# Mutating a nanobody against a bacterial 4Fe-4S ferredoxin-type protein

The target was a bacterial 4Fe-4S ferredoxin-type domain-containing protein.

Target sequence: MTAKKRRPRHIAIINPDYCTGCNACIEVCPTDCIEEVDVKEAGLDGHGKFCEVRLADCIGCVQCVKMCPWEAIDMVNTDRVEEAYGLPSGSL

Starting nanobody, numbered sequentially along the chain: QVQLQESGGGLVQPGGSLRLSCAASGDISKFHANGWYRQSPGKQRELVATIFSYGDTYHVYSVKGRFTISRENAKNAWYLQMNSLKPEDTGVYYCHAVDYYLRSSWGQGTQVTVSS

Here is the predicted structure of the unmutated complex.
């Protein structure tokens, strides 16, 4: 894997409502851009954690989507994410 | 639907400081990004700063080094510390949040006026 970041057309976003915090996606991420996060409401499913993607480090490889047993991860168009967050084009 | 309310705006002299707060009616851990926008009279609303749930921040060049965004999950709030204020920072400041489904929530706005 190269350290050089390329701007992917799609990046991964994990839905905390479906994510159980099982960490399967962390194991397969080639850039190590997925982290555990403690959530006050995470106990809805009996878990105090979920996973989230560090968006700027995601390369769009889809390995986390394939690995997730809960189908909690979507690949979302990078331009749409930038627009939703108000970031300049090319920021992610 | 989570409701957002800004506070901390006001009138301040150039070189002064203000701290804006955005209070959310629900758990902000559901937001992937939280931000502040501002709108000057006759202009479009523009981004000022964004903080991601994982802690990374982005500040527009005009406020870099002067403004700092922060987030406090335990209090369901995020903040904008504004130092070295200039007249061009005058405007209505809105807090903004985006969830993991890219849905936006907006506050009502708080006035910041920087004038001698």
């Amino acid at each position: 894997m190269t350290a050089k970041k390329r701007r992917p057309r799609h990046i991964a976003i994990i839905n905390p409502d479906y994510c159980t915090g099982c960490n399967a996606c962390i194991e397969v991420c080639p850039t190590d851009c997925i982290e555990e996060v403690d959530v006050k409401e995470a106990g809805l499913d009996g878990h105090g954690k979920f996973c989230e993607v560090r968006l700027a480090d995601c390369i769009g490889c889809v390995q986390c989507v394939k690995m997730c047993p809960w189908e909690a991860i979507d690949m979302v168009n990078t331009d749409r994410v930038e627009e939703a967050y108000g970031l300049p084009s090319g920021s992610l | 639907q989570v409701q957002l309310q800004e506070s901390g705006g006001g009138l301040v002299q150039p070189g002064g400081s203000l701290r804006l707060s955005c209070a959310a009616s629900g758990d902000i851990s559901k937001f992937h990004a939280n931000g502040w926008y501002r709108q000057s009279p006759g202009k479009q609303r523009e981004l000022v700063a964004t903080i991601f749930s994982y802690g990374d921040t982005y500040h527009v060049y005009s406020v870099k080094g002067r403004f700092t965004i922060s987030r406090e999950n335990a209090k369901n709030a995020w903040y904008l510390q504004m130092n070295s204020l200039k007249p061009e920072d005058t405007g209505v400041y809105y807090c903004h949040a985006v969830d993991y489904y890219l849905r936006s929530s907006w506050g009502q706005g708080t006035q910041v006026t920087v004038s001698s």

All structures and binding outcomes described here were predicted, and none was measured in an experiment.

## S29A and L102N

The first mutant combined S29A in CDR1 with L102N in CDR3, and computed binding went down. Binder S29 had made no consistent contact, whereas L102 had rested against A84 and Y85 in a target helix. The mutant could not be placed reliably on the target. A polar amide probably suited that hydrophobic patch poorly, although the two mutations were not tested separately.

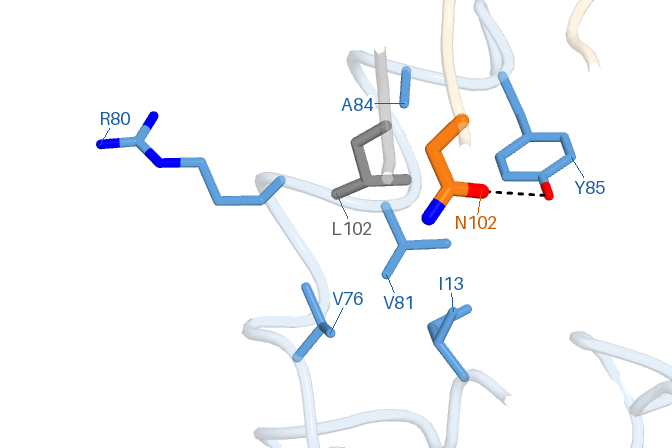
L102N near target A84 and Y85, with the old side chain in gray, the new one in orange and target residues in blue. Each close-up shows one of several predicted models, with close polar atoms joined by dashes; a bond that most other predictions lack is treated as absent in the text.

## D56K

The CDR2 charge reversal D56K was computed to be strongly unfavorable. Binder D56 had formed a salt bridge with R54 in a target loop, and with lysine no dependable complex emerged. The likely reason was that an attraction had been replaced by two neighboring positive charges.

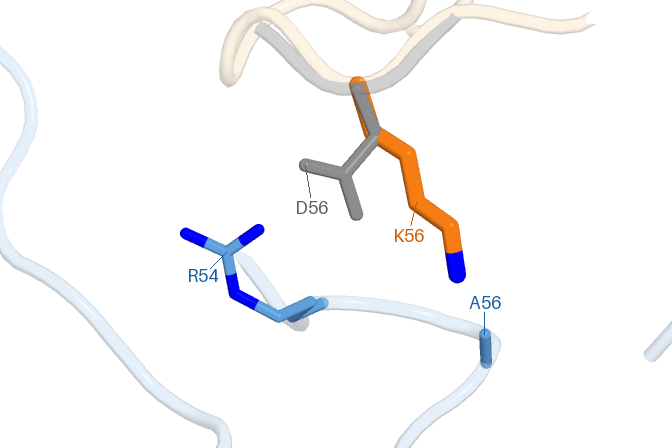
D56K laid onto the earlier design's pose, beside target R54 and A56.

## S53N

With S53N in CDR2, computed binding stayed about level. Asparagine hydrogen-bonded to target E52 as serine had, suggesting that either small polar side chain could serve. Elsewhere, binder L47 gained contact with target G86, while binder Y54 lost its hydrogen bond to the backbone of target L55. The mutation was not kept.

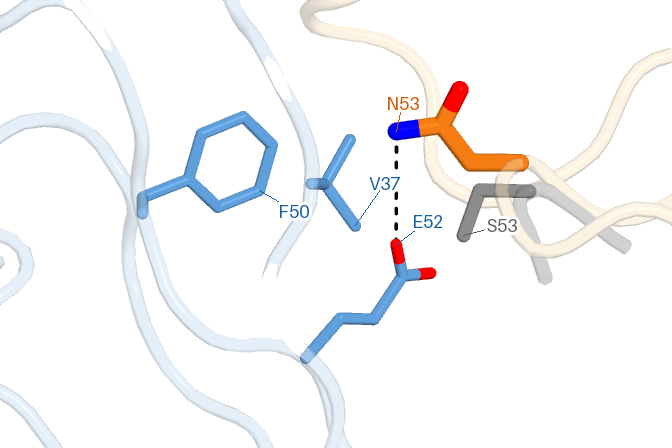
S53N with target V37, F50 and E52.

## S53G and D56Y

The modelled interface deteriorated sharply when S53G and D56Y were made together in CDR2. They removed the side chains that had engaged target E52 and R54, and the nanobody's placement became uncertain. Glycine has no hydroxyl and tyrosine no negative charge, so either loss could have contributed.

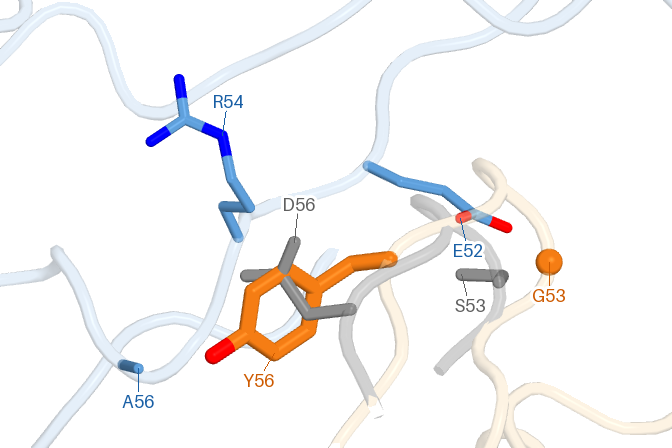
S53G and D56Y near target E52, R54 and A56.

## Y54H

Y54H, also in CDR2, lowered computed binding. The tyrosine had lain against target E52 and R54 and hydrogen-bonded to the backbone of target L55. No trustworthy arrangement was found for the mutant, but the shorter histidine plausibly could not reach that backbone.

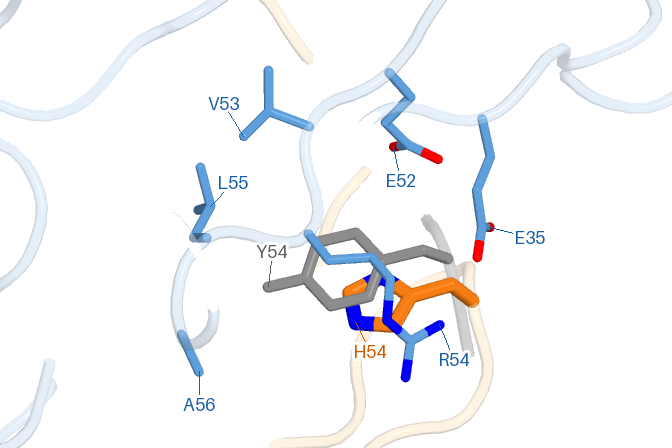
Y54H beside target E52, R54 and L55.

## Y100M

In CDR3, Y100M was computed to be highly unfavorable. Binder Y100 had contacted target P16, F50 and E52, with a hydrogen bond to the glutamate. Methionine offered neither a ring nor a hydroxyl, which may have mattered in this arrangement of the loop, though its own contacts could not be established.

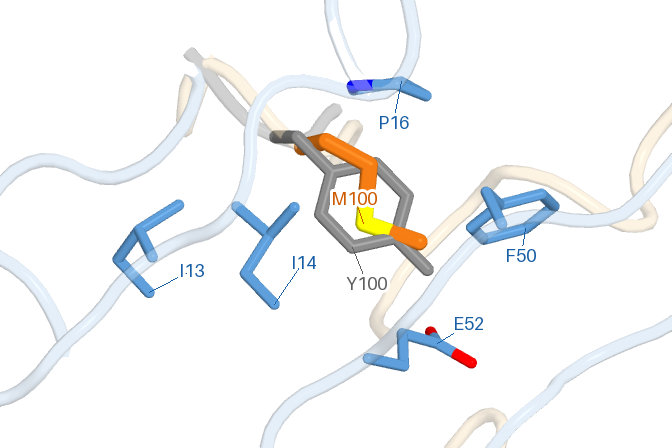
Y100M among target P16, F50 and E52.

## Y54F

Computed binding fell with Y54F, which removed only a hydroxyl from CDR2. The predicted complex was too uncertain to interpret. Because phenylalanine kept the ring, the result pointed to tyrosine's hydrogen bond with the target L55 backbone as the missing feature, consistent with the histidine mutant.

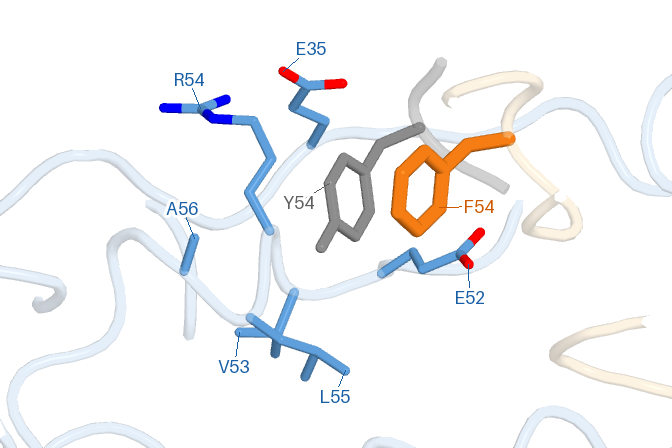
Y54F near target E52, R54 and L55.

## F52G

The CDR2 mutation F52G made the modelled interface deteriorate severely. Binder F52 had sat against a hydrophobic cluster of target L55, Y85 and L87, and without it no convincing binding mode was found. Glycine presumably left that cluster uncovered and may also have loosened the binder's backbone.

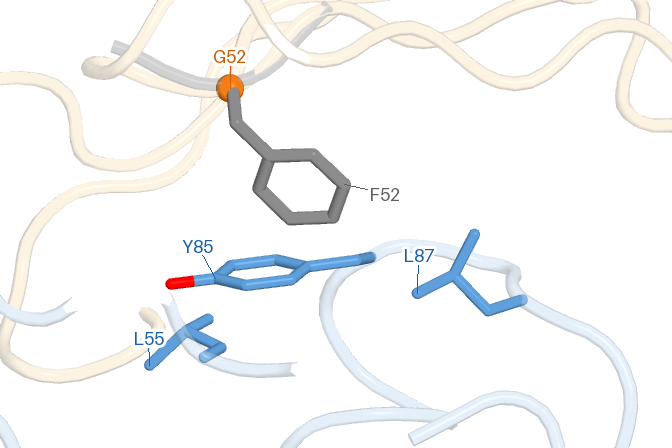
F52G laid onto the earlier design's pose, with target L55, Y85 and L87.

## Y100K

Placing lysine in CDR3 through Y100K sent computed binding steeply down. A positive charge might have paired with target E52, but no reliable complex supported that idea. Like methionine, this long, flexible chain seemed a poor substitute for a ring lying against target P16 and F50.

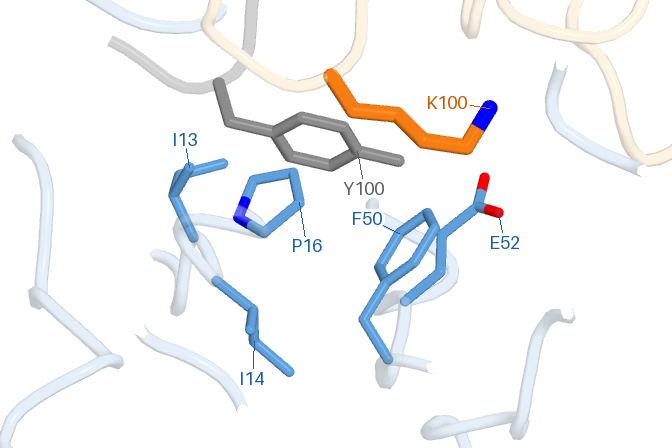
Y100K with target P16, F50 and E52.

## L102D

L102D in CDR3 was computed to be very unfavorable. The mutant's position on the target was unresolved, but burying a carboxylate where leucine had met target A84 and Y85 would probably carry a large desolvation cost. The starting design was still the running best.

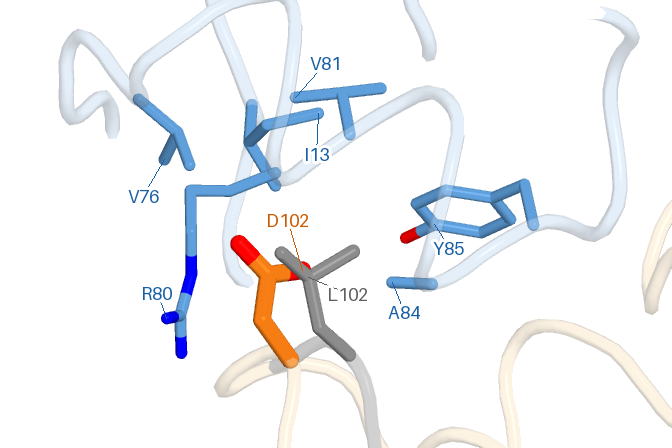
L102D near target V81, A84 and Y85.

## H59Y

With H59Y in CDR2, the modelled interface improved greatly. Histidine had made no lasting contact, and tyrosine only grazed target P88, too little to explain the gain directly.

The surrounding contacts shifted, however. Binder L47 met target G86, binder T50 hydrogen-bonded to that glycine's backbone, and binder Y58 reached target S91. In exchange, binder H32 left target L55, and binder Y37 and Y100 lost their hydrogen bonds to target G86 and E52, respectively. Tyrosine may have acted indirectly, settling the nanobody against the target's C-terminal loop. This mutant became the running best.

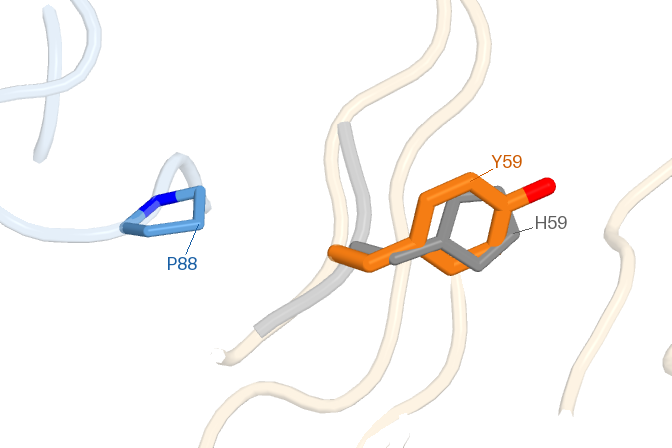
H59Y beside target P88, with the old binder laid onto the new pose.

## F52M

Computed binding went up when F52M was added in CDR2. Phenylalanine had touched target L55, Y85 and L87, whereas methionine retained only Y85. Binder Y100 regained its hydrogen bond to target E52 as binder H32 lost one to the same residue, and binder Y37 lost contact with target G86.

These contacts did not readily explain the gain. Taken with F52G, the result suggested that the site needed a hydrophobic side chain and accommodated a flexible one better. F52M was carried forward with H59Y.

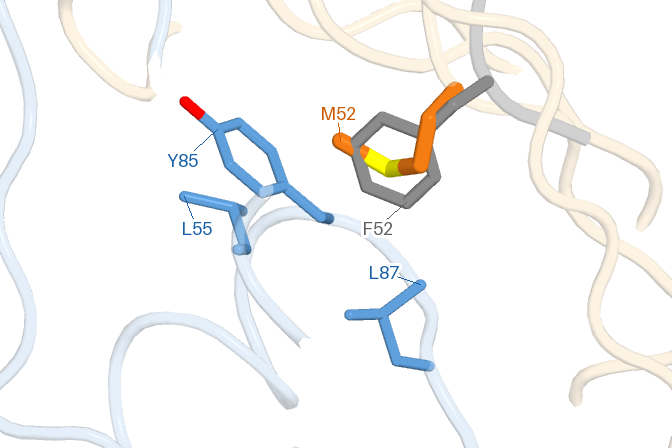
F52M with target L55, Y85 and L87.

## Y100G

Removing a CDR3 side chain with Y100G left computed binding essentially unchanged. Tyrosine's contacts with target P16, F50 and E52 gave way to a hydrogen bond from the glycine backbone to target Y85. In CDR1, D27 engaged target K40 and H32 bonded to the target V53 backbone. Meanwhile, binder M52, D56 and Y101 lost their respective contacts with target Y85, R54 and P16.

Glycine may have permitted a compensating rearrangement that methionine and lysine did not, although those had been tested in a different background. The running best kept Y100.

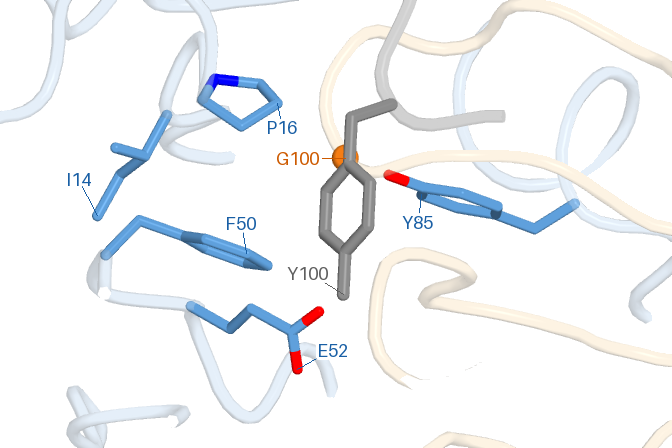
Y100G near target P16, F50, E52 and Y85.

## V98P and L102W

The CDR3 pair V98P and L102W was computed to be favorable. Both new residues preserved contact with target A84 and Y85, and tryptophan also reached target V76. In CDR1, D27 met target K40, while K30 touched target P16 and formed a salt bridge with target D17. Binder Y100 lost its contact with target F50 and its hydrogen bond to target E52, and binder Y101 left target P16.

The larger indole may have covered more hydrophobic surface while proline stiffened the loop, but neither could be credited alone. Both joined the running best.

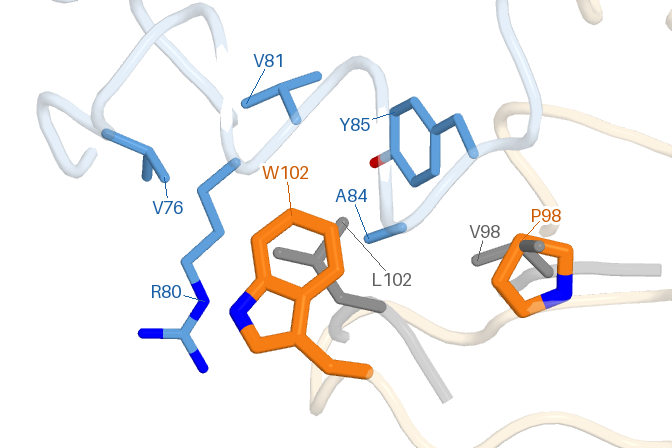
V98P and L102W beside target V76, A84 and Y85.

## Y54F revisited

Made on this running best, Y54F caused the modelled interface to deteriorate. Phenylalanine spread over target E35, V37, E52, V53 and R54, but lacked tyrosine's hydrogen bond to the target L55 backbone. Binder H32, M52 and D56 also lost their respective interactions with target V53, Y85 and R54. Broader packing apparently could not replace the polar contacts that had positioned CDR2.

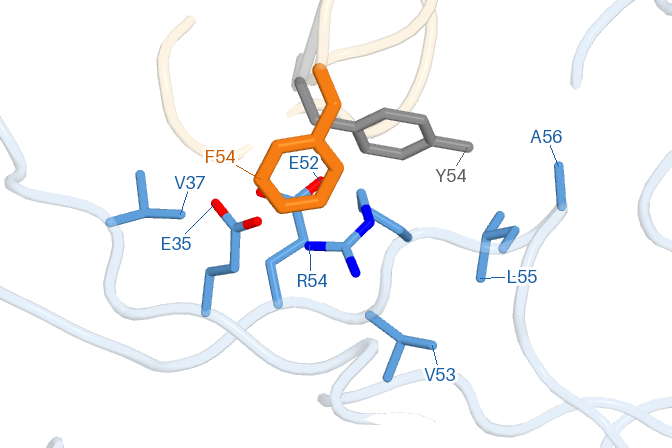
Y54F among target E35, V37, E52, R54 and L55.

## Y100F and Y101N

Computed binding dropped for the CDR3 mutant carrying Y100F and Y101N. In the running best, Y100 lay along target I13, I14, N15 and P16 and hydrogen-bonded to target D74. Phenylalanine kept most of that packing but lost the I14 contact and the hydrogen bond. Binder Y101 had bonded to target N15, whereas the shorter asparagine found no stable partner. The salt bridge from binder D56 to target R54 also disappeared. Lost polar contacts were a plausible cause, with each mutation's share unknown.

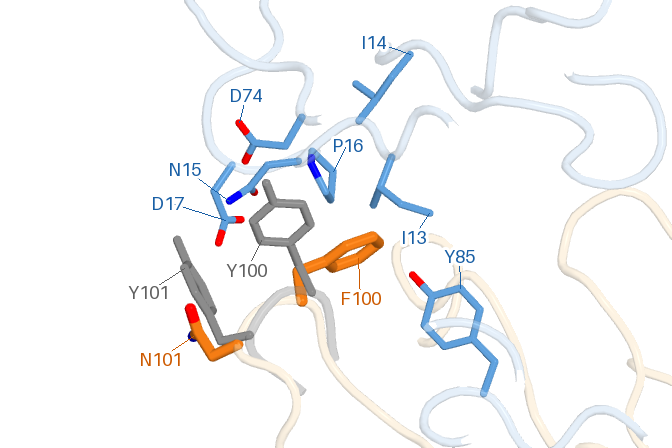
Y100F and Y101N with target I13, N15, P16 and D74.

## D56I

D56I in CDR2 was computed to be unfavorable. Isoleucine gave up the salt bridge to target R54 and made no persistent contact in its place. Like the lysine and tyrosine mutants, it suggested that a negative charge was valuable here, and D56 was retained.

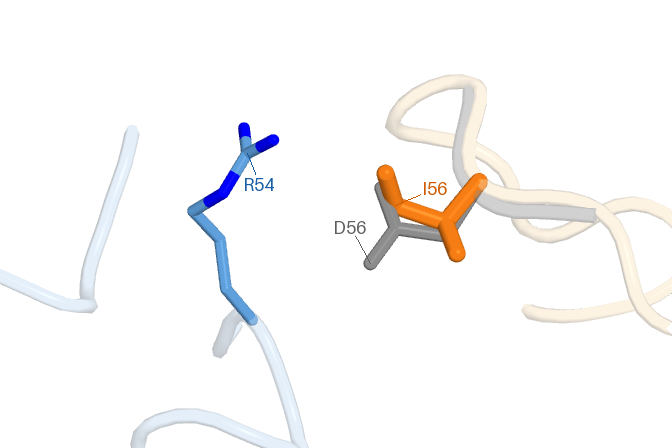
D56I beside target R54.

## The resulting design

The overall best design carried F52M, H59Y, V98P and L102W. Its interface was predicted with confidence, and its computed binding was far above that of the starting nanobody.

Final sequence: QVQLQESGGGLVQPGGSLRLSCAASGDISKFHANGWYRQSPGKQRELVATIMSYGDTYYVYSVKGRFTISRENAKNAWYLQMNSLKPEDTGVYYCHAPDYYWRSSWGQGTQVTVSS

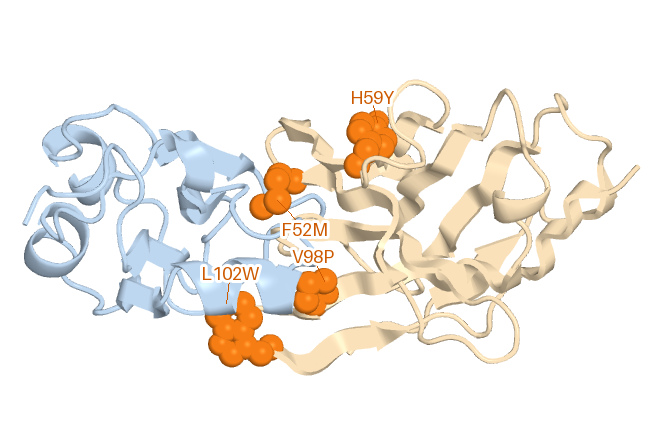
The whole final complex, with the target in pale blue, the binder in pale orange and the side chains of F52M, H59Y, V98P and L102W as orange spheres.

## What this target wants from a binder

The predictions favored hydrophobic cover around target A84 and Y85, supplied by binder M52 and the P98 and W102 pair, alongside H32 and A33. Binder L47, T50 and Y58 held the adjoining target loop from G86 to S91, an arrangement that tyrosine at binder position 59 seemed to support indirectly.

Around this patch, the models preferred specific polar partners on the binder: aspartate at 56 for target R54, tyrosine at 54 for the target L55 backbone, and a small hydrogen-bond donor at 53 for target E52. Binder Y100 and Y101 bonded to target D74 and N15, respectively, and binder K30 paired with target D17.

The changes to avoid, by these predictions, were removing the side chain at binder position 52, the hydroxyl at 54 or the negative charge at 56, and putting a small polar or acidic residue at 102. At 100, methionine and lysine fared badly in the starting design while glycine was tolerated later, so a result at that position may depend on the rest of the interface.